Changing a nanobody against a VOC domain-containing protein

The target was a VOC domain-containing protein: MKLNQVTVSVTDYGAAVDFYTRLGLRQIVDAPPRYARFETPSGETFSIHLADEVGSSTTVYFEVEDVDAFVAALDLPLAEAPADQDWLWREARLADPSGNIVCIYHAGDNRRFPPWRIGD

The starting nanobody, numbered sequentially along its chain: QVQLVESGGGLVQAGGSLKVSCAASGRTSDNYLTAWFRQAPGKEREFVSGIFWNGHANYADSVKGRFTISRDNTKNTVSLQMDSLKPEDTAVYYCAAFAVIGATGNTLPLRDYWGQGTQVTVSS

Predicted complex (target, then binder):
């Protein structure tokens, strides 16, 4: 089983396509005005769907190795600057034009194997 | 193993042009960003220009309209054409590659790679 596709609702198709293109995703499906799909270099997919409102509290995470260098290269405003978190991740946050929260982060081994991982 | 080698630096007069290049060996197709940073003596390293995996390019405001980044995937090179150079552009220019290691092995799937830097000196 793989979790390798996420969809978010957007209220402005053109603005959303511009945002995720500037974030570095490759667009692979263009079905205006209602649907676009993007992919990452590692083969995960991310899509937008036109809706009247954004109703989700879901945050979408994109992992990079150097959060600070990655966000320095963006032509996009940050909602939260890069910072180390108590859960041992480094995170920066953006809001897309519809208010969806996107997190650029680095966790390394702490994504799956934090010191507090439940196990045998 | 990715190694980055910068070339094309040197001395040039103000208003002149230079092209710096970054060659990668062992490069994967999964670089999500290749970028140029620069550092002048006594200054922090700063972003100059980058090109994302999707081909989107971005530039620091201080170089927009003067610098052009380009990528040649067949030669695994990223180049920065620097026109209308100013004394303020004097710095060591570093190439950086930010890669996803595609295998699901036992190692961290992400790597960043930095070159050794190439000196650019702009005389007035």
């Amino acid at each position: 089983m793989k979790l390798n596709q996420v969809t978010v609702s957007v209220t402005d198709y053109g603005a959303a396509v511009d945002f995720y293109t500037r974030l570095g995703l490759r667009q692979i499906v263009d079905a205006p005005p209602r649907y676009a799909r993007f992919e990452t270099p590692s083969g995960e997919t991310f899509s937008i769907h036109l809706a009247d409102e954004v109703g989700s509290s879901t945050t979408v995470y994109f992992e990079v190795e150097d959060v600070d260098a990655f966000v320095a290269a963006l032509d996009l405003p940050l909602a939260e600057a890069p910072a180390d978190q108590d859960w041992l991740w480094r995170e920066a946050r953006l809001a897309d034009p519809s208010g969806n929260i996107v997190c650029i982060y680095h966790a390394g081994d702490n994504r799956r194997f934090p010191p507090w991982r439940i196990g045998d | 193993q990715v190694q980055l080698v910068e070339s094309g630096g040197g001395l040039v007069q103000a208003g002149g042009s230079l092209k710096v290049s970054c060659a990668a060996s062992g490069r994967t197709s999964d670089n999500y960003l290749t970028a140029w940073f620069r550092q002048a003596p006594g200054k922090e390293r700063e972003f100059v220009s980058g090109i994302f995996w999707n081909g989107h390019a971005n530039y620091a405001d201080s170089v927009k309209g003067r610098f052009t980044i380009s990528r040649d995937n067949t030669k695994n090179t990223v180049s920065l054409q620097m026109d209308s150079l100013k004394p303020e552009d004097t710095a060591v220019y570093y190439c950086a590659a930010f890669a996803v290691i595609g295998a699901t092995g036992n190692t961290l799937p992400l790597r960043d790679y930095w070159g050794q830097g190439t000196q650019v000196t702009v005389s007035s």

All structures and outcomes were computed rather than measured, with each effect judged by comparing predicted interfaces.

The first step put serine in place of the binder's Asp30, methionine in place of Leu33, glutamate in place of Asn58 and lysine in place of Arg111. This variant performed worse in prediction than the starting design, which remained the current lead. Leu33 had packed on the target's Phe70 and Ala73, and Asn58 had hydrogen-bonded to the Ala73 backbone beside Asp75, where glutamate might be repelled. The other two positions had only grazed the target. The variant could not be placed reliably, and no single change could be blamed.

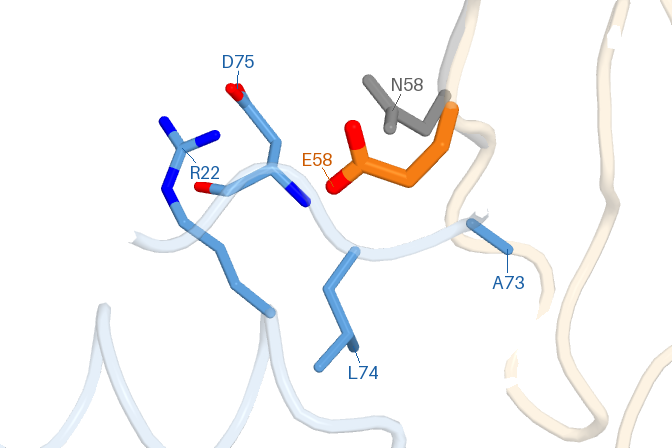
Glutamate (orange) in place of Asn58 (gray), laid onto the earlier pose, with target Arg22, Ala73, Leu74 and Asp75 (blue). Throughout, dashed lines are the polar contacts of just the one model drawn; the description keeps to bonds found in a majority of the models.

Next came leucine in place of Tyr32, in CDR1, for which we would expect weaker binding than the current lead's. The tyrosine had packed on the target's Pro41, Val64 and Phe70 and hydrogen-bonded to the Glu65 backbone. The variant's pose was uncertain, but leucine lacks both ring and hydroxyl, so it probably could not do both jobs.

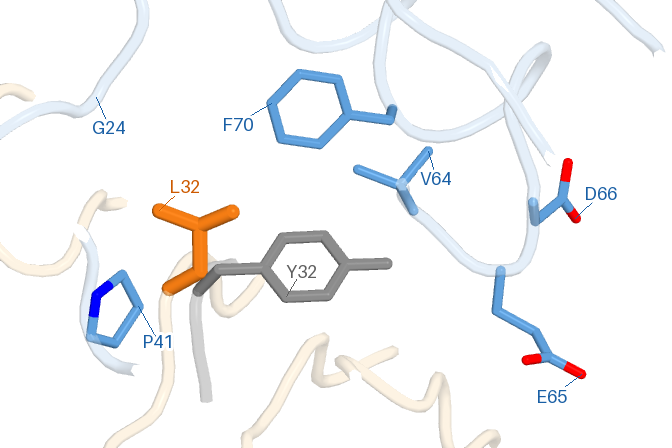
Leucine in place of Tyr32, with target Pro41, Val64, Glu65 and Phe70.

Tyrosine in place of Leu110, in CDR3, appeared to leave the modelled binder worse at binding. Leucine had rested against the target's Glu63 and Val64. No dependable pose emerged, though the larger, stiffer ring may have fitted poorly there.

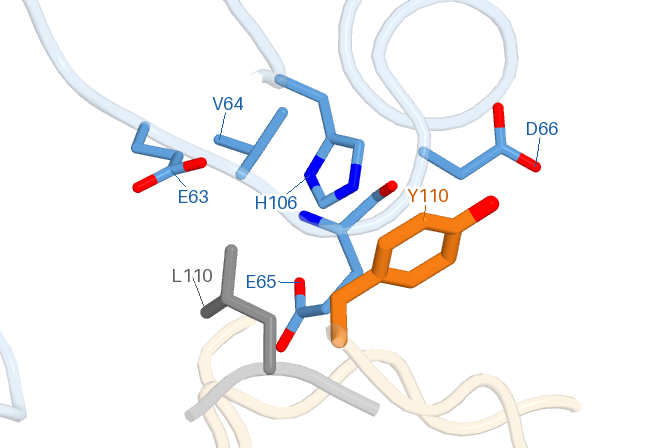
Tyrosine in place of Leu110, with target Glu63, Val64 and Glu65.

Methionine in place of Phe52, in CDR2, was predicted to reduce affinity. The ring had covered a nonpolar patch formed by the target's Gly24, Phe70, Ala73 and Leu74. The variant did not settle into a clear position, suggesting that a flexible chain was a poor substitute for a broad, flat ring.

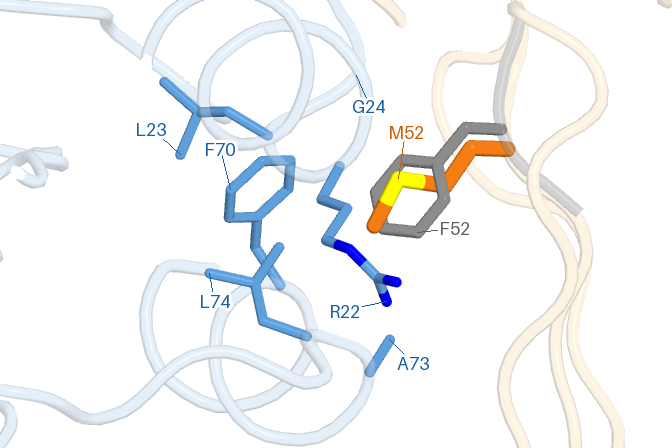
Methionine in place of Phe52, with target Gly24, Phe70, Ala73 and Leu74.

For arginine in place of Leu110, the predicted change in binding was a large increase, and this became the current lead. Arginine gave up leucine's packing on the target's Glu63 and Val64 and made no lasting contact itself. Meanwhile, the binder's Tyr32 gained packing on Glu65 and a hydrogen bond to the Asp66 backbone. Positive charge may have suited this acidic stretch, but the contacts did not fully explain the gain.

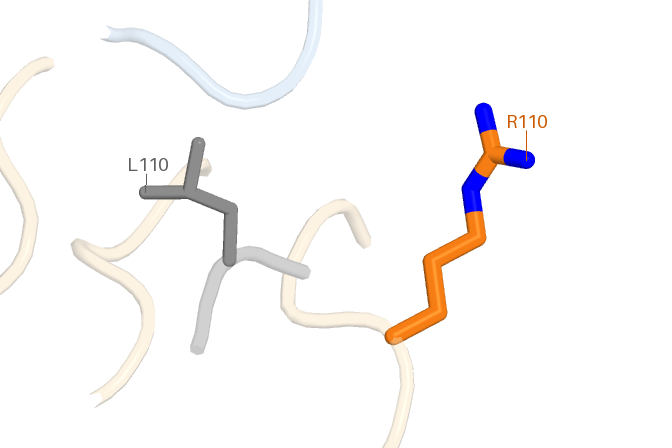
Arginine in place of Leu110, with the old binder laid onto the new pose.

With lysine in place of Ala57, in CDR2, predicted binding improved, and the current lead now carried Lys57 and Arg110. Neither alanine nor lysine touched the target consistently, and the binder's Tyr32 lost its bond to Asp66. The contacts offered no explanation.

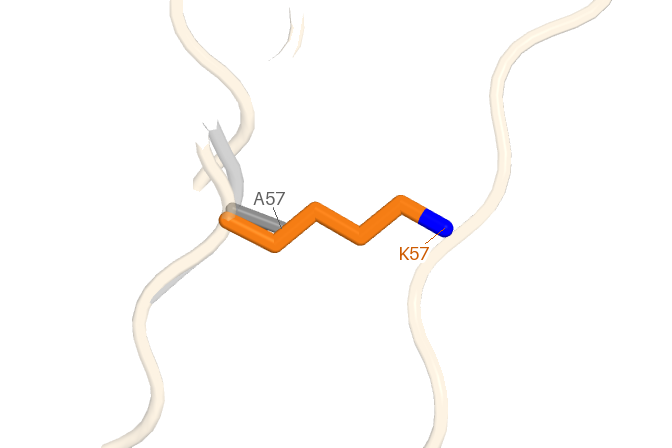
Lysine in place of Ala57, with no target residue close enough to draw.

The variant with valine in place of Phe98, in CDR3, performed far worse in prediction than the current lead. Phenylalanine had packed on the target's Asp66 and Ala69, whereas valine met Val64 and Phe70. The binder's Tyr32 gained contacts along target residues 23 to 25, while its Val100 left Ser42. Shrinking the side chain seemed to shift the interface, and the new contacts evidently did not compensate.

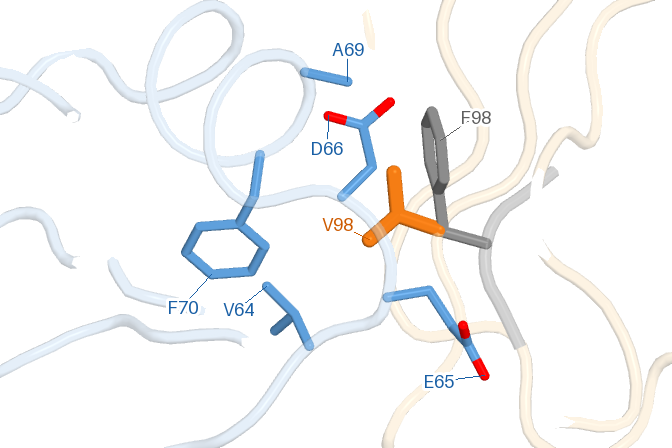
Valine in place of Phe98, with target Val64, Asp66, Ala69 and Phe70.

The next step combined phenylalanine in place of Asp30, glycine in place of Ile101, phenylalanine in place of Ala103 and glutamine in place of Arg110. We would expect much weaker binding than the current lead's. Phe30 packed on the target's Pro41 and Ser42, Gln110 bonded to the Glu63 backbone and packed on Val64 and Glu65, and Phe103 made no stable contact. However, glycine lost isoleucine's packing on Glu65, and the binder's Asp112 came close to the target's Asp66. That repulsion, or a looser CDR3, may have outweighed the additions.

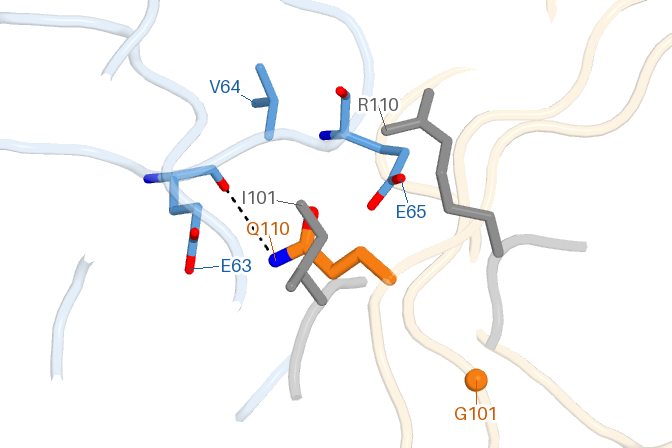
Glutamine in place of Arg110 and glycine in place of Ile101, with the old binder laid onto the new pose, beside target Glu63, Val64 and Glu65.

Leucine in place of Asn54, in CDR2, appeared to leave the modelled binder far worse at binding, with no trustworthy pose. Asparagine had hydrogen-bonded to the backbone of the target's Thr21 and Leu25 while nestling against residues 24 to 26. Leucine is similar in size, but its side chain cannot form hydrogen bonds, so it probably left those backbone groups without partners.

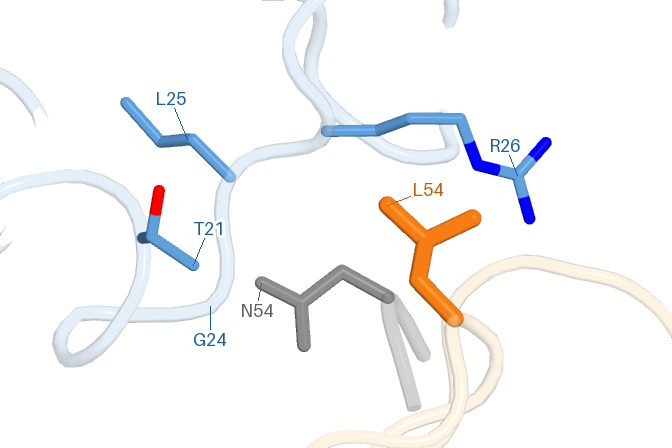
Leucine in place of Asn54, laid onto the earlier pose, with target Thr21, Gly24, Leu25 and Arg26.

Tyrosine in place of Asn58, methionine in place of Phe98, asparagine in place of Ile101 and tyrosine in place of Ala103 were together predicted to reduce affinity sharply. Asn58 had bonded to the backbone of the target's Ala73 and Leu74, Phe98 had packed on Asp66 and Ala69, and Ile101 on Glu65, while Ala103 had no regular partner. The variant lacked a reliable pose, and disturbing any of the three contacting residues could have been responsible.

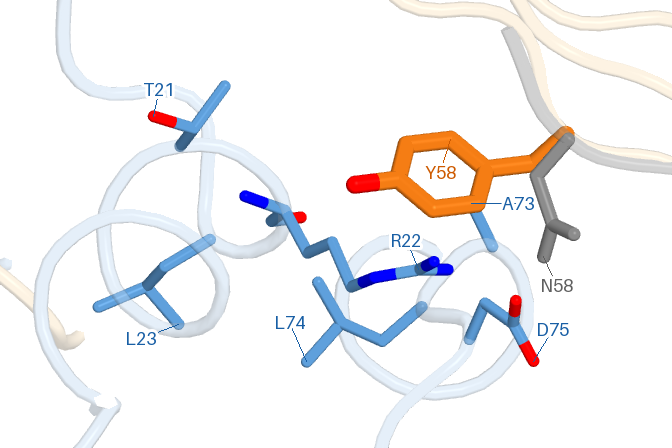
Tyrosine in place of Asn58, laid onto the earlier pose, with target Ala73, Leu74 and Asp75.

For glutamate in place of Asp30, leucine in place of Phe52, aspartate in place of Asn58 and phenylalanine in place of Tyr113, the predicted change in binding was a large decrease. Asp30 and Tyr113 had only brushed the target. Likelier causes were the ring removed from the target's Phe70 patch and the aspartate, which cannot donate asparagine's hydrogen bonds and adds negative charge near Asp75. Without a clear pose, these remained inferences.

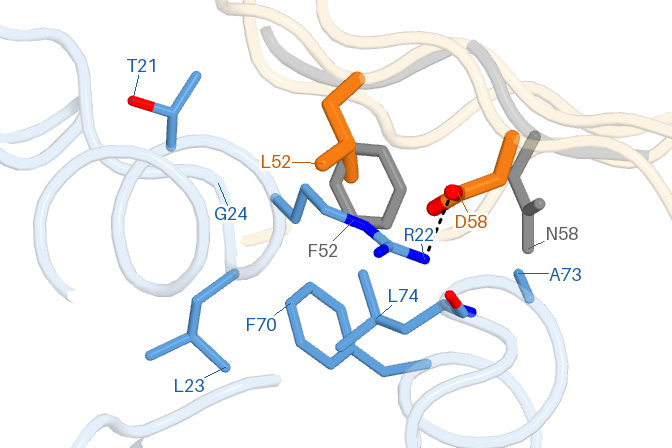
Leucine in place of Phe52 and aspartate in place of Asn58, with target Gly24, Phe70, Ala73 and Leu74.

With tryptophan in place of Asp30, methionine in place of Leu33, leucine in place of Phe52 and arginine in place of Thr107, predicted binding weakened greatly, and the pose was again uncertain. Asp30 and Thr107 had made little or no contact, but Leu33 and Phe52 had both rested on the target's Phe70 and Ala73. Altering that shared packing was a plausible cause.

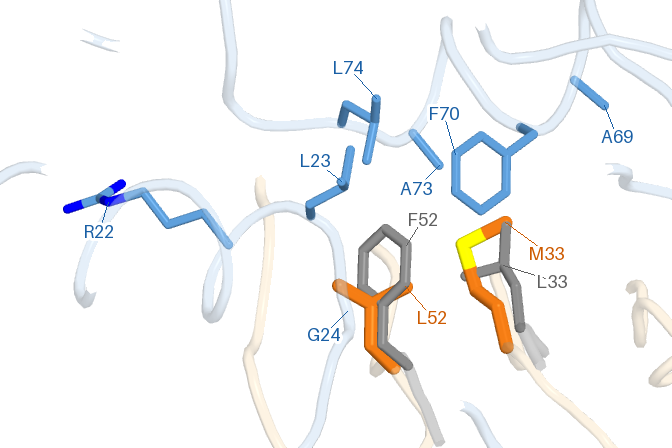
Leucine in place of Phe52 and methionine in place of Leu33, with target Phe70, Ala73 and Leu74.

Another step brought glutamate in place of Asp30, valine in place of Ile101, leucine in place of Arg110 and threonine in place of Asp112. This variant performed far better in prediction and became the current lead, keeping Lys57. Glu30, longer than aspartate, formed a salt bridge with the target's Arg26. Leu110 packed on Val64, Thr112 packed on Asp66, and both used their backbones to hydrogen-bond with Glu65, although Val101 lost contact with it. The binder's Tyr32, Trp53 and Asn54 gained backbone bonds at the target's Gly24 or Leu25, while some packing on Ala73 and Asp66 was lost. Removing the acid at 112 may have let CDR3 settle against the acidic loop, making leucine useful at 110, but the four changes shared the credit.

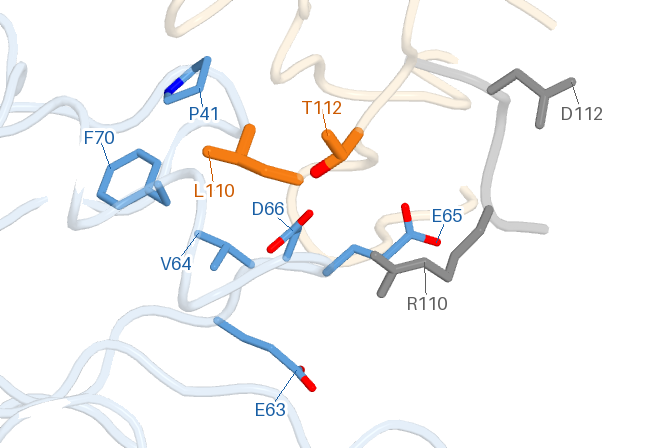
Leucine in place of Arg110 and threonine in place of Asp112, with the old binder laid onto the new pose, beside target Val64, Glu65 and Asp66.

For leucine in place of Tyr32, asparagine in place of His56, serine in place of Thr104 and lysine in place of Pro109, we would expect weaker binding than the current lead's. Leu32 kept the packing on the target's Gly24, Pro41 and Phe70 but lost tyrosine's hydrogen bonds to residues 23 to 25. Asn56 traded contacts with Arg22 and Asp75 for a bond to the Thr21 backbone, Lys109 lost proline's packing on Glu63 and Val64, and position 104 stayed uninvolved. The result matched the earlier leucine at 32 without isolating it.

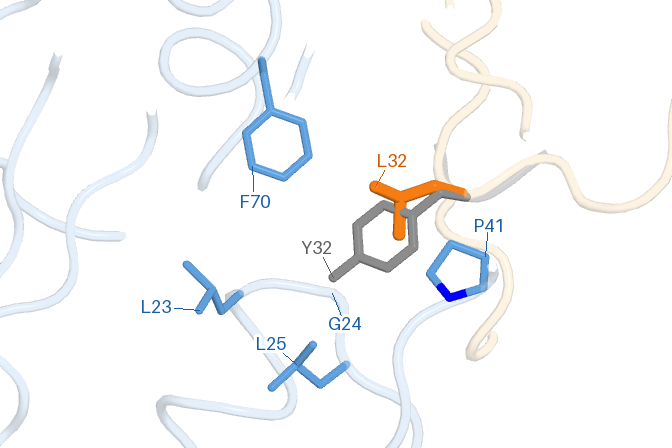
Leucine in place of Tyr32, with target Leu23, Gly24, Leu25, Pro41 and Phe70.

Threonine in place of Phe98 appeared to leave the modelled binder far worse at binding. The ring had packed on the target's Ala69 and Phe70, whereas threonine held no contact. The binder's Tyr32 and Asn54 also lost bonds to Leu25 and Gly24, despite new packing by its Leu33 and Phe37. As with valine, a small side chain seemed unable to brace the interface.

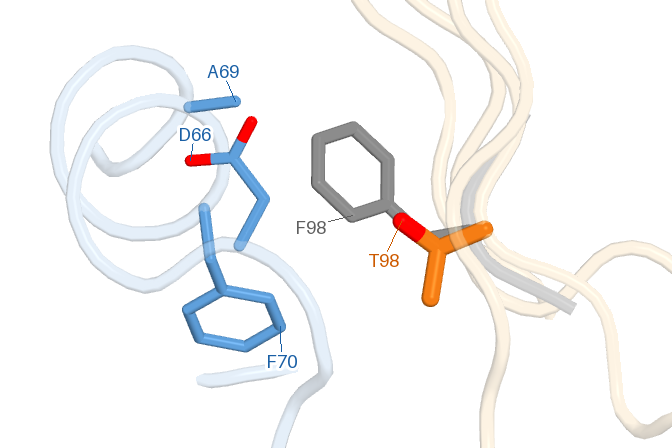
Threonine in place of Phe98, with target Asp66, Ala69 and Phe70.

Tyrosine in place of Arg111, in CDR3, was predicted to reduce affinity. Arginine had formed a salt bridge with the target's Glu65, which the uncharged tyrosine merely skimmed. The binder's Tyr32 also moved from target residues 23 to 25 toward Val64 and Glu65, suggesting that the charge pair had helped hold the pose.

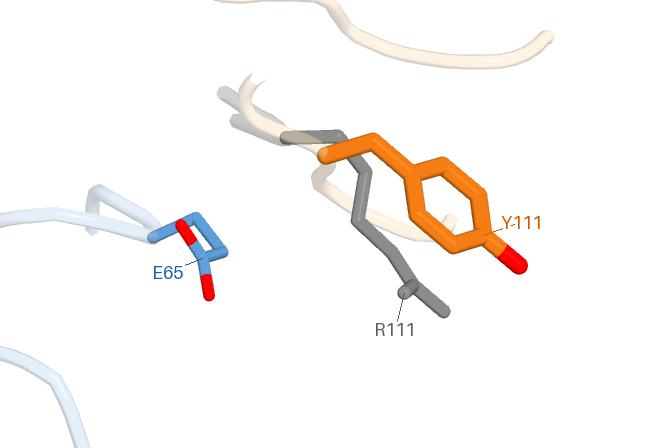
Tyrosine in place of Arg111, with target Glu65.

The best design overall carried Glu30, Lys57, Val101 and Thr112, with Leu110 restored. It had a confidently modelled interface and was predicted to bind far better than the start.

Its sequence was: QVQLVESGGGLVQAGGSLKVSCAASGRTSENYLTAWFRQAPGKEREFVSGIFWNGHKNYADSVKGRFTISRDNTKNTVSLQMDSLKPEDTAVYYCAAFAVVGATGNTLPLRTYWGQGTQVTVSS

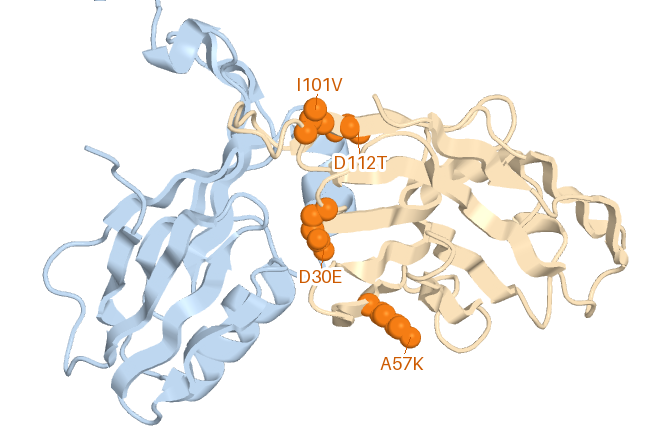
The final complex, with the target pale blue, the binder pale orange and side chains differing from the start as orange spheres.

The predictions favored aromatic rings at binder positions 52 and 98, covering the target's nonpolar surface around Ala69, Phe70 and Leu74. They also favored side chains able to hydrogen-bond to the target's backbone, namely Tyr32 and Asn54 along residues 21 to 25 and, less certainly, Asn58 at Ala73. At the charged edges, they favored Arg111 opposite Glu65 and, as a group, Glu30 opposite Arg26, Leu110 on Val64 and a neutral Thr112 beside Asp66. Lys57 helped for no visible reason. They argued against smaller or flexible replacements for the rings, leucine at 32 or 54, tyrosine at 110 or 111 and, more tentatively, acidic side chains facing the target's Asp66 or Asp75.